# Tuning a minibinder against a STAS/SEC14 domain protein

The target was a STAS/SEC14 domain-containing protein from Actinomycetota, possibly just one domain of it.

Target sequence: MAVEVETVGPAQLEWDTGQRRGVLRFVEHGRGGRVEAERLVRRLQGWVGDSAVPYDFLVDCSEIVDVDASWRAIWGEHFRADRDHATLAWFNANPRIQLIVLMFIKGTGVTGQAFATEDEARDWLSGQRVPS

The site lay on its helices, where nonpolar Pro95, Leu99, Ile100, Leu102 and Met103 mingled with Gln98, Gly107 and the positively charged Arg72, Arg80, Arg96 and Lys106. The binder had 69 residues and presented two helices to this surface.

Starting design: SKKRKEIIEEIEDLIELAIELMAEFAEKYLGEGDDDDDEEEIMEKILKFYSDVLKALLKLIKQILKKLQ

The predicted pose of the binder on its target:
């Protein structure tokens, strides 16, 4: 099963075609800005396609120091548009990123939640896919 | 102490971020508002957002302050 990868500066986006899951992480301690966000969003849109088929998106915040206003706006525009089909989970966020994530969810209306650990985030995403 | 100064700076930086996010939300909501939107309803949404930011900020500051223990 193919996993596609795009890396821009410190930011790396993986896409698991079979699971329809994007995973965003920083491969080095750093900050996210406009260039990284623009390129990664364009790539994600290509992988997701135009289908109404749901996908999820997992963010490993371990190495994310900060993300600037352009990064927030570019990802916000994307997930606001996809809010009915995307489900997001974040983990290992520092206090700045925790605040950004909370406000991101409120500003976009996307289904999402932050967690202390990777296992909690992944378990939650799995639960979102299983019909009651 | 050096540790105390670093924690105070972390809290100050977090407060500055909260203010920035509040301003971004207000600009977006006011600039993207529908002409038919009720001004009272728009203000209520902005005030609700500010309240949520302040509650989240307080919780995060308390977490940061625990580093002094």
């Amino acid at each position: 099963m193919a996993v596609e990868v795009e890396t821009v500066g410190p930011a790396q986006l993986e896409w698991d075609t079979g699971q329809r899951r994007g995973v965003l992480r920083f491969v080095e301690h750093g900050r996210g800005g406009r260039v990284e966000a623009e390129r990664l969003v364009r790539r994600l849109q290509g992988w997701v396609g135009d289908s109404a088929v749901p996908y999820d998106f997992l963010v490993d915040c371990s190495e994310i120091v900060d993300v600037d206003a352009s990064w927030r706006a570019i990802w916000g525009e994307h997930f606001r548009a996809d809010r009915d089909h995307a489900t997001l989970a974040w983990f290992n966020a520092n206090p700045r990123i925790q605040l950004i994530v909370l406000m991101f969810i409120k500003g976009t209306g996307v289904t999402g939640q932050a967690f202390a650990t990777e296992d909690e985030a992944r378990d939650w995403l799995s639960g979102q896919r299983v019909p009651s | 102490s050096k540790k105390r100064k670093e924690i105070i700076e972390e809290i100050e930086d977090l407060i500055e971020l909260a203010i920035e996010l509040m301003a971004e939300f207000a600009e977006k909501y006011l600039g993207e508002g529908d002409d038919d939107d009720d001004e009272e309803e728009i203000m209520e949404k902005i005030l609700k957002f500010y309240s949520d930011v302040l509650k989240a900020l307080l919780k995060l500051i308390k977490q940061i302050l625990k580093k002094l223990q």

Every structure and outcome here was computed, and no binding was tested in an experiment. Each step mutated the current lead, initially the starting design, and was compared with it.

## Along the binder's helices

Step 1 put glutamate in place of Leu14, tryptophan in place of Phe25 and phenylalanine in place of Leu60, and was predicted to be highly damaging. In the first helix, Glu14 still touched the target's Leu99 but lost its Arg96, while Trp25 settled against its Gly107. In the second, Phe60 kept only Pro95 from the target patch that leucine had covered. No single mutation could be blamed.

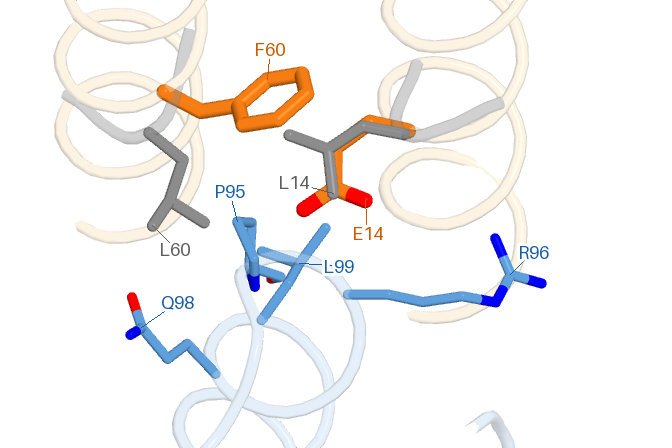
Glutamate in place of Leu14 and phenylalanine in place of Leu60, with old side chains gray, new ones orange and the target's Pro95, Arg96, Gln98 and Leu99 blue. The close-ups each come from a single predicted structure, whose polar contacts are dashed; the text counts only contacts that most of the models share.

In step 2, serine in place of Asp13 was predicted to be tolerated. It preserved the backbone hydrogen bond to the target's Arg96 and added another hydrogen bond there, but the current lead stayed unchanged.

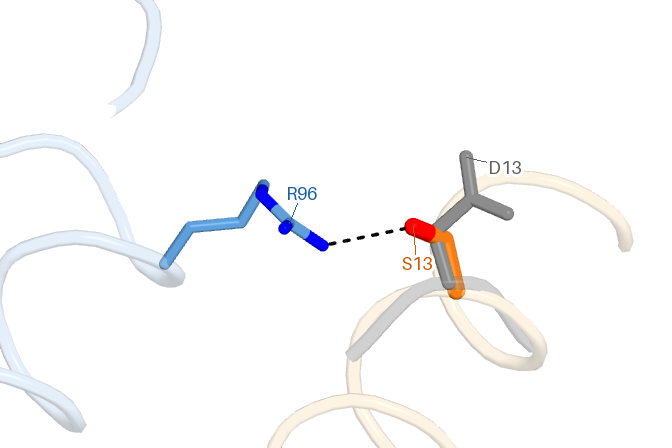
Serine in place of Asp13, with the target's Arg96.

## The first helix and the target's arginines

Step 3 combined aspartate in place of Glu20 with histidine in place of Glu24, and predicted affinity decreased sharply. Each glutamate had formed a salt bridge with the target's Arg72. The shorter Asp20 only grazed it, His24 found no stable partner, and the binder's Leu21 lost the target's Arg72 and Ile100.

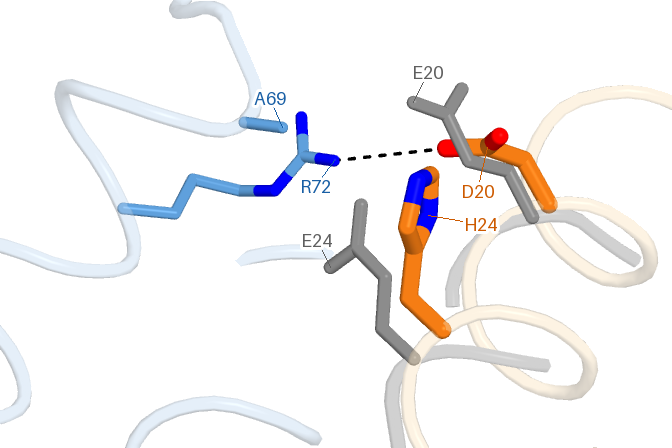
Aspartate in place of Glu20 and histidine in place of Glu24, with the target's Ala69 and Arg72.

For step 4, with arginine in place of Glu10, threonine in place of Glu20 and methionine in place of Glu24, the predicted effect was strongly negative. The binder could not be placed reliably, so its new contacts were unknown. Removing the acids that had faced the target's Arg72 was a plausible cause.

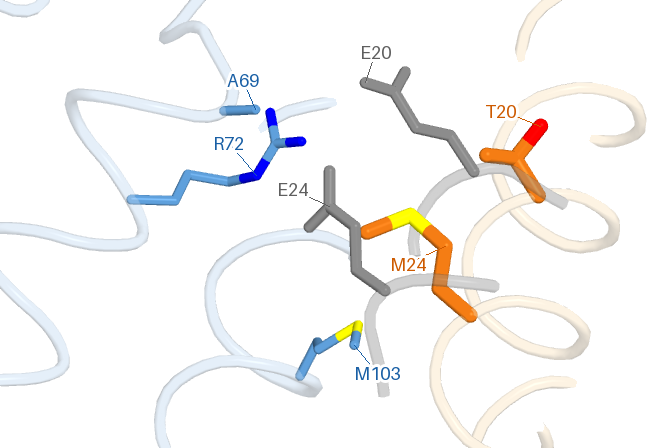
Threonine in place of Glu20 and methionine in place of Glu24, with the target's Ala69, Arg72 and Met103.

Step 5 isolated glutamate in place of Leu14, which was predicted to be very damaging. Glu14 formed a salt bridge with the target's Arg96 but gave up leucine's contact with its Leu99. The ion pair apparently could not repay the cost of bringing a charge into a nonpolar contact.

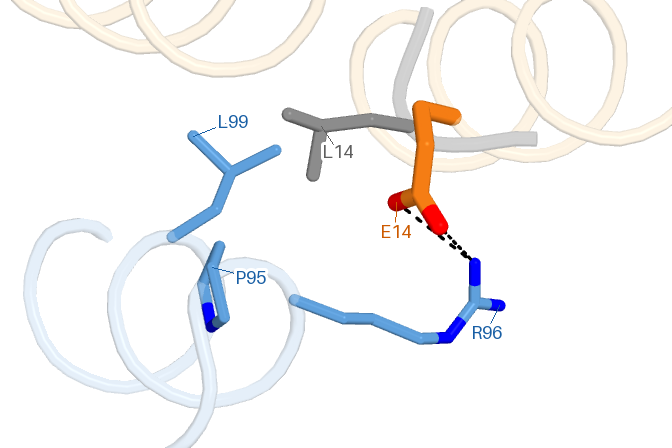
Glutamate in place of Leu14, with the target's Pro95, Arg96 and Leu99.

With aspartate in place of Glu24 in step 6, predicted affinity decreased. The salt bridge to the target's Arg72 survived, so the contacts offered no explanation. Glutamate's extra methylene may have allowed better geometry.

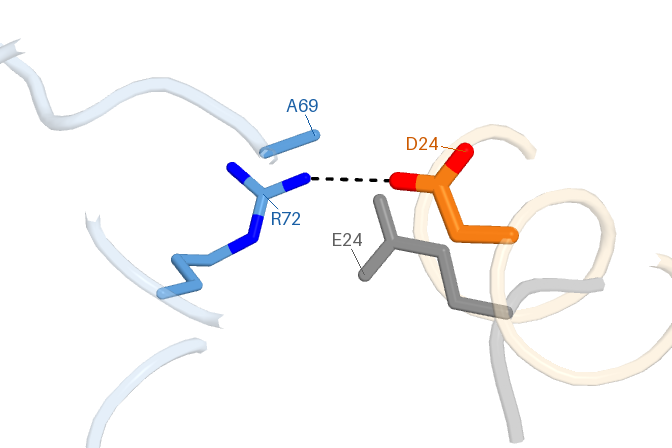
Aspartate in place of Glu24, with the target's Ala69 and Arg72.

Step 7 brought methionine in place of Leu21, alanine in place of Glu24 and glutamate in place of Lys28, and its predicted effect was negative. Met21 kept the target's Leu99, Ile100 and Met103 but lost its Arg72, which Ala24 could not bridge to either. Glu28 removed a positive charge near the target's Arg80 without pairing with it.

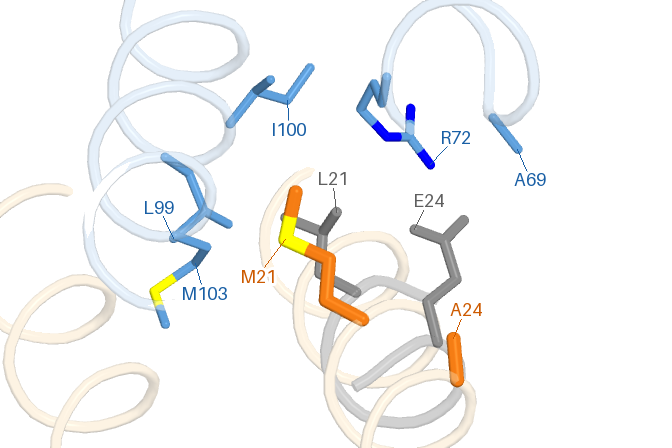
Methionine in place of Leu21 and alanine in place of Glu24, with the target's Arg72, Leu99, Ile100 and Met103.

Step 8, with tryptophan in place of Lys28 and alanine in place of both Tyr29 and Ile42, was predicted to be advantageous. Lysine had sat close to the like-charged Arg80 of the target, whereas tryptophan lay against that arginine and Gly107. The binder's Phe25 also gained the target's Lys106 and Gly107. Positions 29 and 42 made no lasting target contact before or after, so replacing repulsion with aromatic packing was a likely explanation, though never isolated. All three mutations entered the current lead.

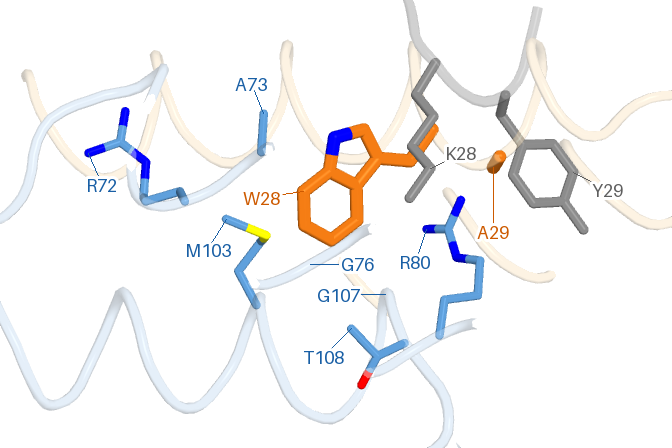
Tryptophan in place of Lys28 and alanine in place of Tyr29, with target residues including Arg80 and Gly107.

## The nonpolar patch and its rim

In step 9, serine in place of Leu14, valine in place of Phe49 and tryptophan in place of Asp52 brought a large decrease in predicted affinity. Ser14 scarcely reached the target. Phe49 had covered the target's Leu102, Met103 and Lys106, but valine retained only Met103. Trp52 rested on the target's Leu102 and Lys106, sacrificing the salt bridge to that lysine. Any of these losses could have contributed.

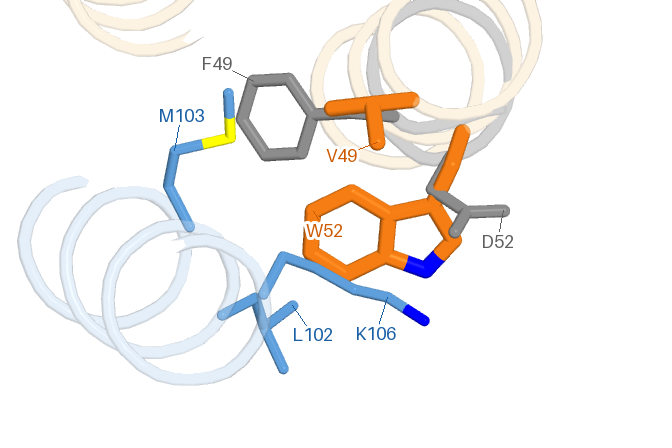
Valine in place of Phe49 and tryptophan in place of Asp52, with the target's Leu102, Met103 and Lys106.

Step 10 put tyrosine in place of Phe49, and predicted affinity increased. The ring stayed on the target's Met103 and Lys106, trading Leu102 for Gly107. Nearby, the binder's Asp52 and Val53 regained packing against the target's Lys106 and Met103, respectively, although the first helix shed some contacts. The hydroxyl showed no hydrogen bond, so a subtly better fit may have been responsible. This variant became the current lead.

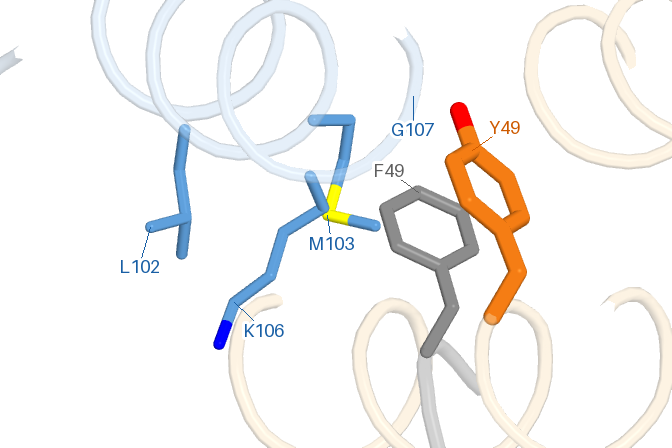
Tyrosine in place of Phe49, with the target's Leu102, Met103, Lys106 and Gly107.

Glutamate in place of Leu60, in step 11, had a strongly negative predicted effect. Leucine had spanned the target's Pro95, Gln98 and Leu99, while glutamate held only the polar Gln98. A charged group probably made a poor cover for the nonpolar part of this patch.

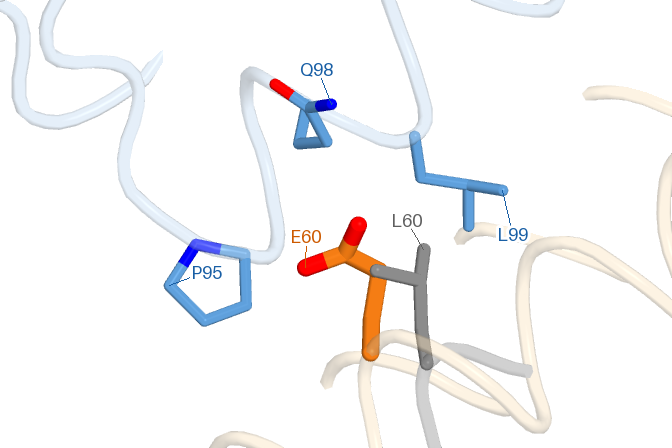
Glutamate in place of Leu60, with the target's Pro95, Gln98 and Leu99.

Step 12 tried phenylalanine in place of Gln63, with a neutral predicted effect. Glutamine had brushed the target's Gln98, and the ring leaned on its Pro95 instead. This peripheral contact seemed to add little, and the mutation was not kept.

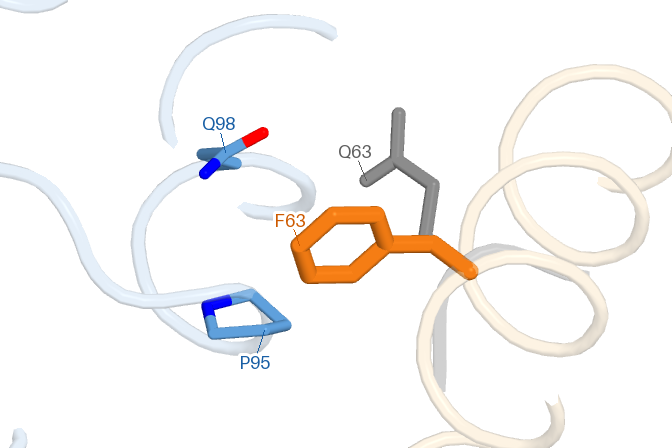
Phenylalanine in place of Gln63, with the target's Pro95 and Gln98.

In step 13, arginine in place of Leu17 was predicted to be severely damaging. Leucine had nestled among the target's Arg96, Leu99 and Ile100. Arginine found a salt bridge with the target's Asp66, but came close to its Arg72 and Arg96. Repulsion and lost packing presumably outweighed the new pairing.

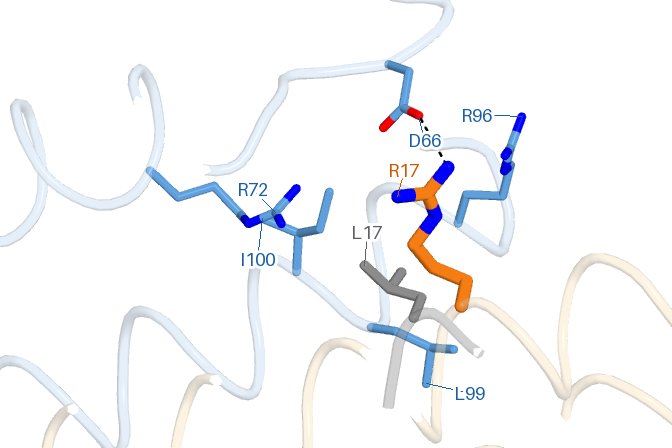
Arginine in place of Leu17, with the target's Asp66, Arg72, Arg96, Leu99 and Ile100.

Step 14 paired alanine in place of Gly33 with alanine in place of Val53, and the predicted effect was positive. Position 33, in the binder's loop, stayed clear of the target, and Ala53 touched the target's Met103 as valine had. The contacts did not explain the gain. Alanine favors helices and may have fitted more easily at 53, but neither mutation was tested alone. Both joined the current lead.

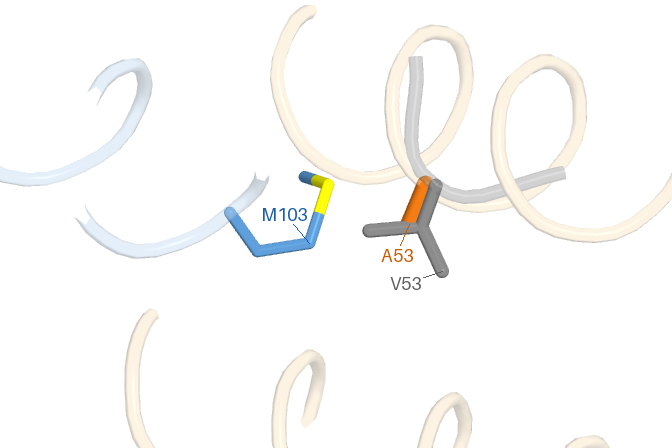
Alanine in place of Val53, with the target's Met103.

## The first helix near Arg96 and Arg72 of the target

Step 15 revisited serine in place of Asp13, alongside arginine in place of Ala26, and predicted affinity was essentially unchanged. Serine hydrogen-bonded to the target's Arg96, which aspartate now only skimmed, and position 26 remained outside the interface. Neither mutation was carried forward.

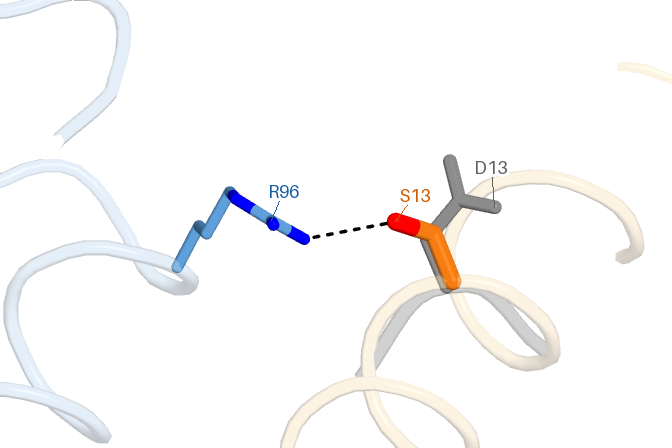
Serine in place of Asp13, with the target's Arg96.

With proline in place of Glu20, alanine in place of Leu21 and tyrosine in place of Glu24, step 16 saw predicted affinity decrease steeply. No trustworthy bound arrangement emerged. The mutations removed the acids facing the target's Arg72 and the leucine covering its Leu99 and Met103, and proline may also have distorted the helix.

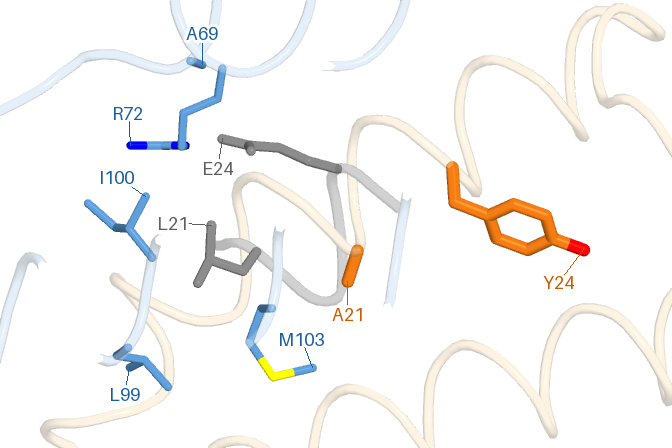
Alanine in place of Leu21 and tyrosine in place of Glu24, laid onto the earlier design's pose beside the target's Arg72, Leu99, Ile100 and Met103.

## The whole interface

The best design came from step 14 and carried Trp28, Ala29, Ala33, Ala42, Tyr49 and Ala53. Its predicted binding was far better than the starting design's, and its interface was modelled with confidence.

Final design: SKKRKEIIEEIEDLIELAIELMAEFAEWALGEADDDDDEEEAMEKILKYYSDALKALLKLIKQILKKLQ

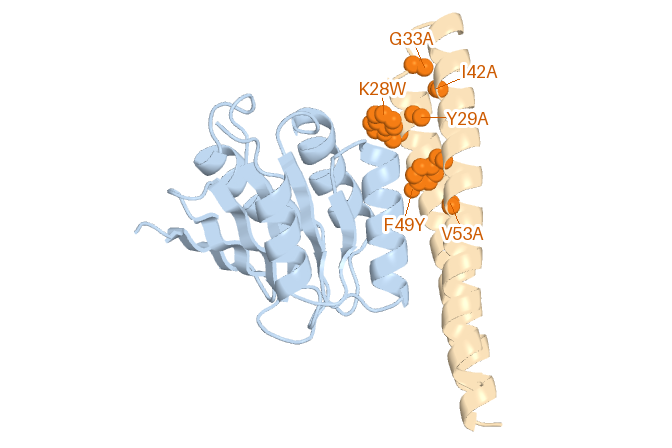
The final complex, with the target pale blue, the binder pale orange and side chains that differ from the start as orange spheres.

The predictions favored a nonpolar center, with binder leucines at 14, 17, 21 and 60 on and around the target's Leu99. Beside it, they favored binder glutamates at 20 and 24 for the target's Arg72, with aspartate an inferior substitute at 24. Tyrosine suited binder position 49, against the target's Met103 and Gly107. With less certainty, since these changed only alongside other mutations, they favored binder tryptophan at 28 against the target's Arg80, aspartate at 52 for its Lys106, and alanine at 53 against its Met103.

Binder positions 13 and 63 accepted the substitutions tried, without predicted gain. The changes to avoid were stripping the acids from around the target's Arg72 and putting charges in place of the binder's Leu14, Leu17 or Leu60, even where a new salt bridge could form.